# Mutating a helical minibinder against a Spirochaetota GOLD domain protein

## The starting design and how it sits

The starting design is a 69-residue minibinder aimed at a GOLD domain-containing protein from Spirochaetota, whose sequence here may be a single domain.

Target: MKKIIWISVLFFWTVSCSVKKEVKPVVEEKPIQREKEKMVEEVKEPERVLASVIKMEIPRVENRSNQVRVNVYATRPDITYSREEIELKKMETGYTIKIWLVRDQLKPASSIDFFKEVIFEIPENGGYDIEVVGKDSNFIDIVFID

Starting design: SEEEEDEEIYEEMKRMYNENYDQYSEEDAQLYVAFLRAFMAYKSAPPEQKEKYRRLFRRLYRKFMERNQ

Here is the predicted structure of the unmutated complex.
């Protein structure tokens, strides 16, 4: 019998709006032009987000290759996050992988689920942890290079 | 000693995982197996690689603890 605990949070976060704003004084107030930087944007939708990772696999390589192949199964928040950018970073005992999703409303993806194969080489023999960092969960495994 | 500490980490990791088997996700299971593999590699590593493998399995242990409290 498996217990699966998921918490679907529907945070209606009106926060506490707070203090009532006192009534509008009829006084006029003059605007101060500062932020002339016209980036007054709308925007709540971030241009770049981490993918949510569902599973990571590292297939065994039969030859004595220094190559590591990491299979990542992931999802996007919606199909407008269609461009996938891989960040691979070496750490003290291994490597981290992040898959970034960049918004492109003009060329949406065809599906929410996607697969990415990340291939790189590790020059020295030894054991290394490989961590795929997802939006909600991280997956960690190890590889041995000999 | 560090060797006693290493064995305590190994035993605690096994105890935690086995006693709470139903509560761990697939991500946790993958990490647990990775920890076991790293610890076994540490036990068999040549002297010049022992410290590297110690850091590896201890990092995996810390990651497991961070995810599960």
């Amino acid at each position: 019998m498996k217990k699966i605990i998921w918490i679907s949070v529907l945070f209606f976060w009106t926060v506490s709006c707070s203090v009532k704003k006192e009534v509008k004084p009829v006084v006029e107030e003059k605007p101060i032009q500062r932020e002339k930087e016209k980036m007054v944007e709308e925007v709540k939708e971030p241009e770049r987000v981490l993918a949510s990772v569902i599973k990571m696999e590292i297939p065994r390589v039969e030859n004595r290759s220094n190559q590591v192949r990491v299979n990542v199964y992931a999802t996007r928040p919606d199909i407008t996050y269609s461009r996938e950018e891989i960040e691979l970073k070496k750490m003290e005992t291994g490597y981290t992988i992040k898959i970034w999703l960049v918004r492109d409303q003009l060329k949406p993806a065809s599906s929410i689920d996607f697969f990415k194969e990340v291939i790189f080489e590790i020059p020295e023999n030894g054991g290394y942890d490989i961590e795929v960092v997802g939006k909600d969960s991280n997956f960690i495994d190890i590889v041995f290079i000999d | 000693s560090e060797e006693e500490e290493d064995e305590e980490i190994y035993e605690e990791m096994k105890r935690m995982y086995n006693e709470n088997y139903d509560q761990y996700s697939e991500e946790d299971a993958q990490l647990y197996v990775a920890f076991l593999r790293a610890f076994m590699a540490y036990k068999s590593a040549p002297p010049e690689q022992k410290e590297k493998y110690r850091r590896l399995f201890r990092r995996l242990y810390r990651k497991f603890m961070e995810r599960n409290q």

Every structure and binding outcome below is a model's prediction, and none is measured in an assay.

The binder lays helices 2 and 3 against a site made mostly of strands. On helix 2, Glu27 hydrogen-bonds to the target's Ser137, and Gln30 to its Asp141 and Met56 backbone. Leu31, Ala34 and Ala41 rest along the target's stretch from Ile140 to Phe144, where Arg37 pairs with Asp141. On helix 3, Lys52, Tyr53 and Leu56 cover the target's Gly127 to Asp129, while Arg55, Arg59 and Lys63 meet its acidic Glu92, Asp129 and Glu131.

Each mutant is built on the working design, the best so far, and compared with it.

## Helices 2 and 3 across the strands

Benchmarked against the working design, the Leu56→Ile, Arg59→Asp mutant ranks far lower for predicted binding. Leu56 originally lies against the target's Gly127 and Asp129, and Arg59 bridges to Asp129 and Glu131. The mutant cannot be placed reliably, so its contacts are unknown. A β-branched isoleucine may fit poorly, or the short aspartate may sit badly near the target's acids.

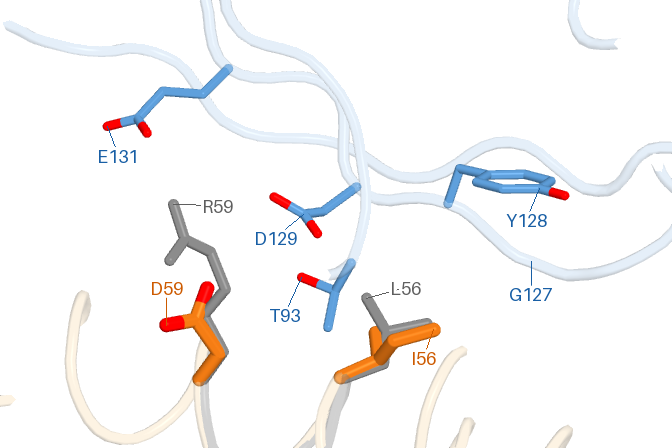
Leu56→Ile and Arg59→Asp laid onto the earlier pose near target Gly127, Asp129 and Glu131, with old side chains gray, new ones orange and target residues blue. Throughout, dashed lines are the polar contacts of just the one model drawn; some don't hold up in repeat predictions, and the text doesn't count them.

From what the model says, Glu27→Met with Lys63→Arg likely diminishes binding. Methionine touches the target's Asn138, Phe139 and Ile140 but gives up the hydrogen bond to Ser137. Arginine keeps the salt bridge to Glu131 and loses lysine's contact with Ile140. The binder's Gln30 also trades its usual partners for Phe139 and the Ile140 backbone, a rearrangement that may contribute to the loss.

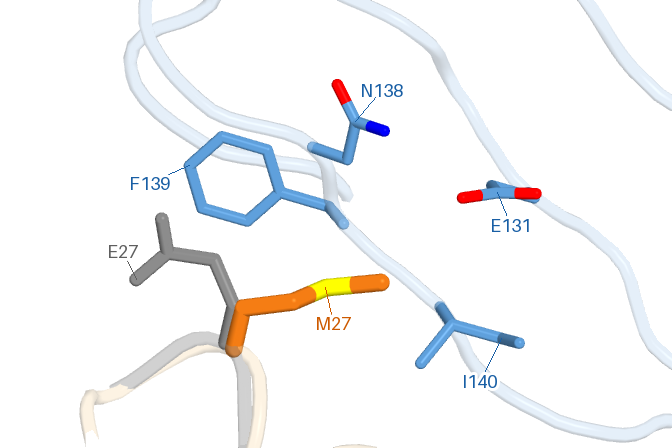
Glu27→Met near target Asn138, Phe139 and Ile140, with the old binder laid onto the new pose.

Upon Ala34→Asn and Arg55→Lys, the complex is predicted to form less readily. Alanine sits against the target's Asp141 and Ile142; asparagine stays on Ile142 and hydrogen-bonds to Asp141. Lysine retains the bridge to Glu92. However, the binder's Leu31 leaves Ile140, and Gln30 releases the target's Met56 backbone, so the larger residue at 34 may be crowding its neighbours.

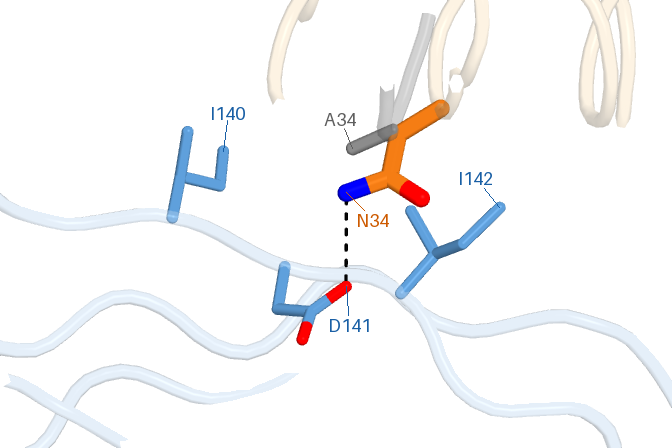
Ala34→Asn beside target Ile140, Asp141 and Ile142.

With Met40→Glu and Arg67→Met, the binder is expected to grip the target better. Position 40 has no lasting target contact before or after. Arg67 only brushes the target's Asn138, and methionine brushes Ile140 as well. These faint contacts do not explain the gain. Both mutations enter the working design.

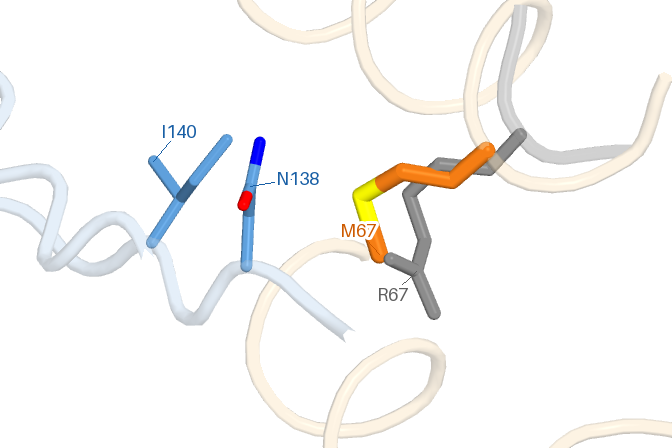
Arg67→Met near target Asn138 and Ile140.

## Helix 2 beside Ile140 and Asp141

The Gln30→Trp, Leu31→Trp mutant ranks far below the working design for predicted binding. It removes the glutamine that hydrogen-bonds to the target's Met56 backbone and Asp141, along with the leucine on Ile140. No dependable binding arrangement emerges. Adjacent indole rings are plausibly too bulky where the helix meets the strand.

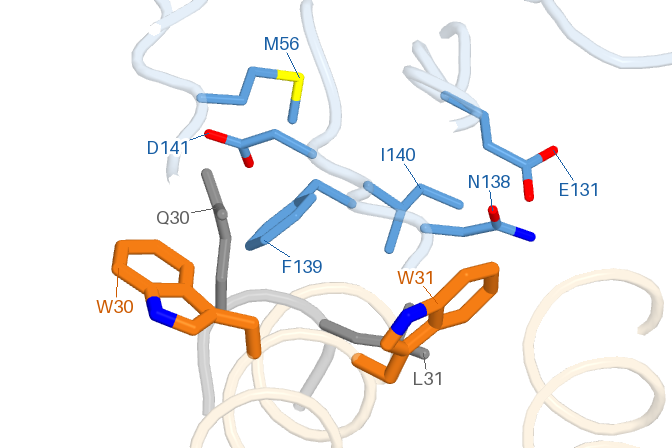
Gln30→Trp and Leu31→Trp near target Met56, Ile140 and Asp141.

According to the model, Leu31→Phe, Ala34→Leu and Arg59→Ser together likely weaken binding greatly. The larger residues at 31 and 34 keep their target partners, Ile140, Asp141 and Ile142, while serine exchanges the bridges to Asp129 and Glu131 for contact with Thr93. The binder settles differently, and its Gln30 loses its hydrogen bonds. Added bulk may be displacing helix 2, although the serine could contribute.

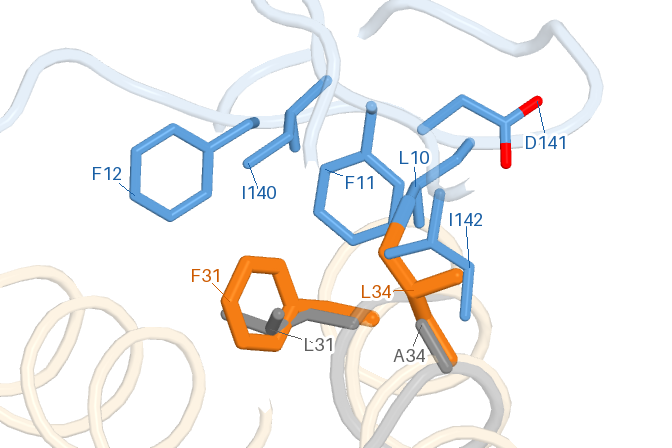
Ala34→Leu and Leu31→Phe near target Ile140, Asp141 and Ile142, with the old binder laid onto the new pose.

After Leu31→Tyr and Arg37→Asp, the modelled complex forms far less readily. Tyrosine stays on the target's Ile140 and adds a hydrogen bond to Glu131. Aspartate, shorter than arginine and opposite in charge, loses both the bridge to Asp141 and the contact with Ile142. The binder's Gln30 again lets go of its usual partners. The new hydrogen bond apparently cannot offset these losses.

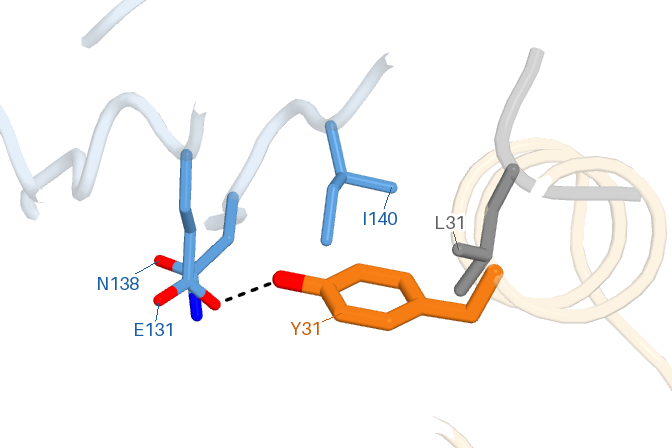
Leu31→Tyr near target Glu131, Asn138 and Ile140.

## Along the strand from Asn138 to Phe144

With Glu27→Gln and Val33→Gly, the predicted grip on the target improves. Glu27 by now only leans on the target's Phe139. Glutamine keeps that contact and hydrogen-bonds to the Asn138 backbone; unlike a carboxylate, its amide can donate a hydrogen bond. Position 33 stays off the target. The new bond is a plausible cause, though glycine's share is unknown, and both mutations are carried forward.

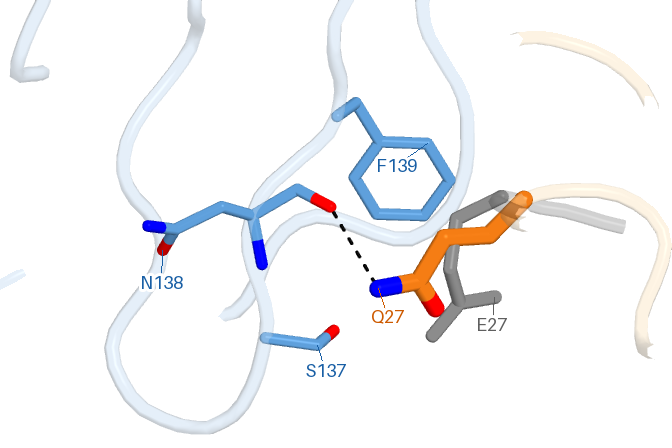
Glu27→Gln near target Ser137, Asn138 and Phe139, with the old binder laid onto the new pose.

Set against the working design, the Arg37→Tyr, Ala38→Arg mutant ranks far lower for computed binding. Arg37 pairs with the target's Asp141 and lies on Ile142, which Ala38 only grazes. The model finds no convincing placement for the mutant. Tyrosine cannot make the salt bridge, and an arginine one position along may lack the direction or room to replace it.

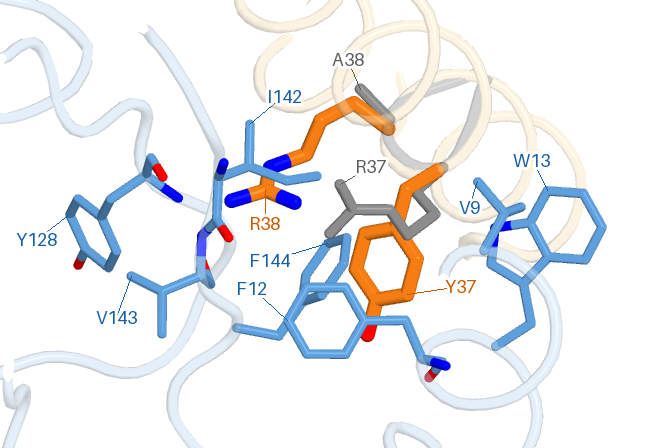
Arg37→Tyr and Ala38→Arg laid onto the earlier pose near target Tyr128, Ile142 and Phe144.

The model suggests that Gln27→Asn with Glu40→Gln has little or no effect on binding. The shorter amide at 27 preserves the hydrogen bond to the target's Asn138 backbone and the contact with Phe139, and position 40 still makes no stable contact. Either amide seems to serve. The working design keeps Gln27 and Glu40.

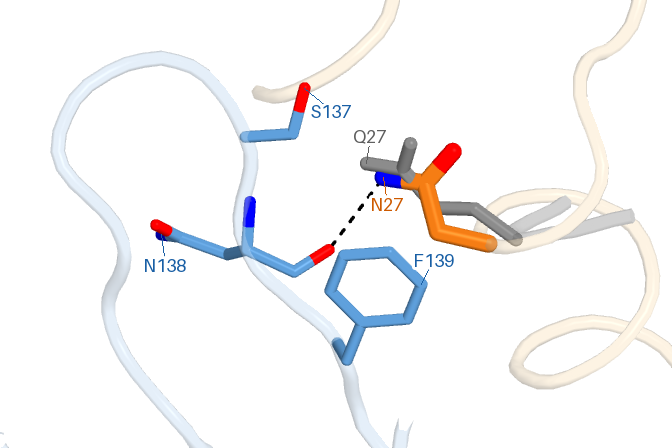
Gln27→Asn near target Ser137, Asn138 and Phe139.

Upon Gln27→Leu and Arg55→Asn, the complex is expected to form far less readily. Leucine rests on the target's Asn138 and Phe139, but its side chain cannot hydrogen-bond. Arg55 now only skims Glu92 and Thr93, as does asparagine. The binder moves, and its Gln30 detaches from the target's Met56 and Asp141. As with methionine, a nonpolar residue at 27 may leave this end poorly anchored, though the lost charge at 55 could also matter.

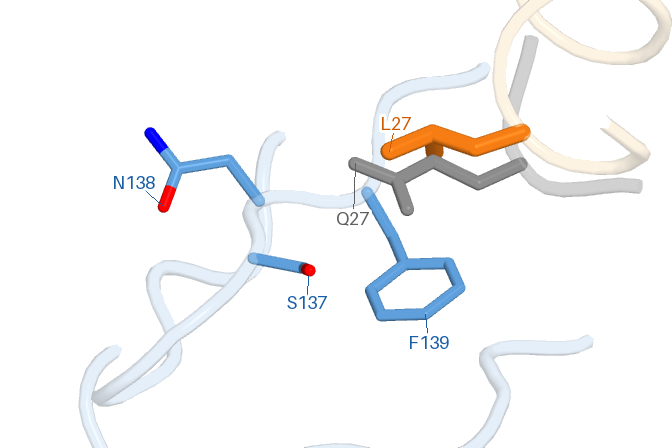
Gln27→Leu near target Ser137, Asn138 and Phe139.

## Helix 3, the acidic patch and nearby positions

With Gly33→Pro, Glu40→Lys and Arg55→Glu, the binder is predicted to grip far worse. Positions 33 and 40 remain off the target, and glutamate at 55 grazes Thr93 but no longer Glu92. The binder repositions: Gln27 swaps the target's Asn138 backbone for Ser137, and Tyr53 loses its hydrogen bond to the Gly127 backbone. Proline may distort helix 2, and glutamate may be repelled by Glu92.

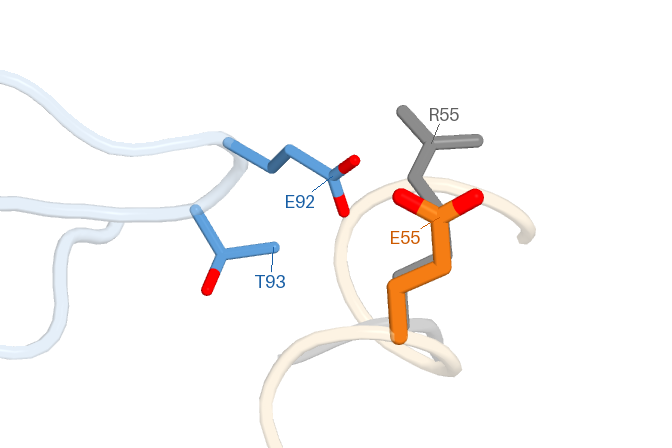
Arg55→Glu near target Glu92 and Thr93.

The Tyr17→Gln, Arg55→Lys mutant ranks about level with the working design for predicted binding. Position 17, on helix 1, does not engage the target in either form. Lysine turns arginine's glancing contact into a salt bridge with the target's Glu92, without apparent benefit. This hints that Ala34→Asn was the costlier half of the earlier mutant containing Lys55. Neither mutation is kept.

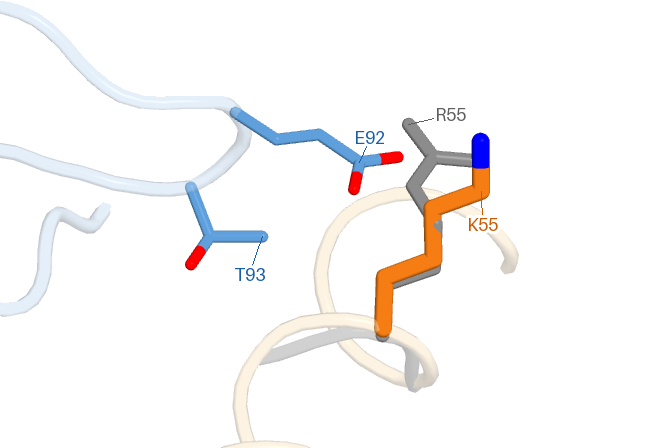
Arg55→Lys near target Glu92 and Thr93.

Going by the model, Gln27→Thr with Leu56→Phe likely diminishes binding sharply. Gln27 bonds to the target's Asn138 backbone and Leu56 lies on Gly127 and Asp129, but the mutant's position is too uncertain to read new contacts. Threonine may be too short to stand in for the amide, or the rigid ring may fit poorly against the strand.

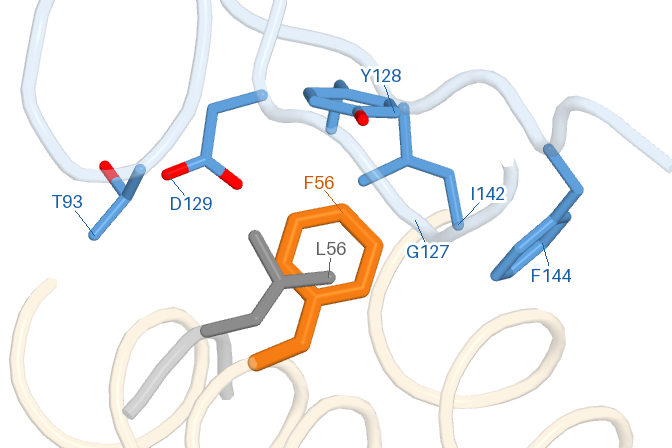
Leu56→Phe near target Gly127, Tyr128 and Asp129.

Upon Met13→Leu, Phe39→Tyr and Arg59→Glu, the complex is predicted to form more readily. Positions 13 and 39 make no persistent target contact. Arg59 at this stage hydrogen-bonds to the target's Thr93 and bridges to Asp129, whereas glutamate only brushes them. The binder's Lys63 picks up a bridge to Asp129, Leu56 reaches Tyr128, and Gln27 settles against Asn138.

An acid near acids is a surprising gain. Lys63 may compensate for the departed arginine, or the other mutations may help the fold. Either way, a positive charge at 59 appears dispensable. All three mutations join the working design.

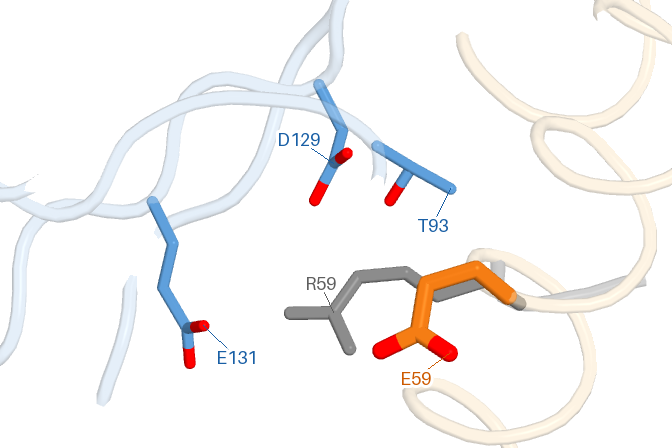
Arg59→Glu near target Thr93, Asp129 and Glu131.

With Gln30→His and Lys63→His, the expected grip is far worse. His30 keeps the hydrogen bond to the target's Asp141 but loses the one to its Met56 backbone. His63, shorter and mostly neutral, stays on Ile140 but gives up the bridges to Asp129 and Glu131. The binder's Glu59 now sits close to Asp129, suggesting that lysine was offsetting their repulsion.

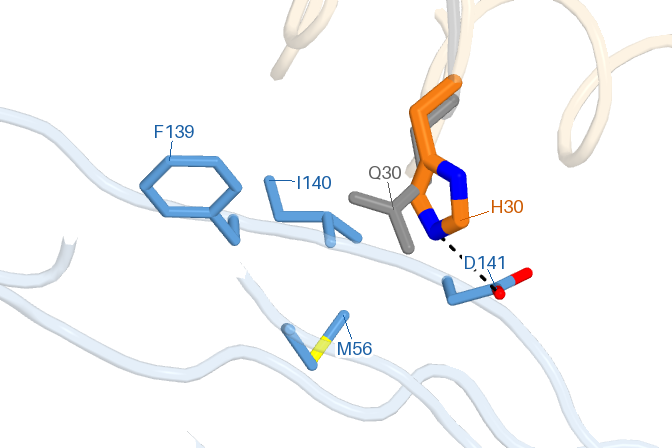
Gln30→His near target Met56, Ile140 and Asp141.

## The resulting complex

The best design overall carries Met13→Leu, Glu27→Gln, Val33→Gly, Phe39→Tyr, Met40→Glu, Arg59→Glu and Arg67→Met. Its predicted binding is far better than the starting design's, and its interface is modelled with confidence.

Final design: SEEEEDEEIYEELKRMYNENYDQYSEQDAQLYGAFLRAYEAYKSAPPEQKEKYRRLFRELYRKFMEMNQ

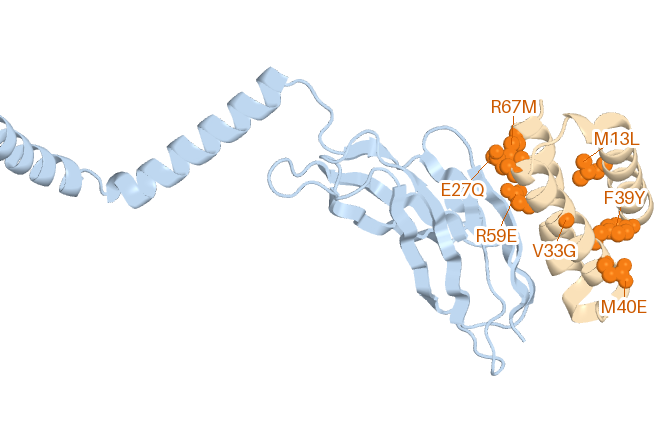
The whole final complex, with the target pale blue, the binder pale orange and side chains that differ from the start as orange spheres.

## What this target wants from a binder

Every mutant combines changes, so these preferences are inferences. On helix 2, the predictions favor an amide at 27 for the target's Asn138 backbone, glutamine at 30 for its Met56 backbone and Asp141, and arginine at 37 for Asp141 and Ile142. Modest nonpolar side chains suit the strand surface: Leu31 on the target's Ile140, Ala34 on Ile142 and Ala41 on Phe144.

On helix 3, they favor Leu56 across the target's Gly127 to Asp129, and Lys63 reaching Asp129 and Glu131. The binder's Lys52, Tyr53 and Leu60 complete the interface but are never varied. Position 55 accepts arginine or lysine, and 59 can be glutamate with Lys63 present.

The predictions argue against aromatic rings at 30, 31 or 56, larger residues at 34, nonpolar residues at 27, proline within helix 2, and replacing Arg37 or Lys63. Losing Gln30's hydrogen bonds is a recurring warning sign, even when a mutation adds contacts elsewhere.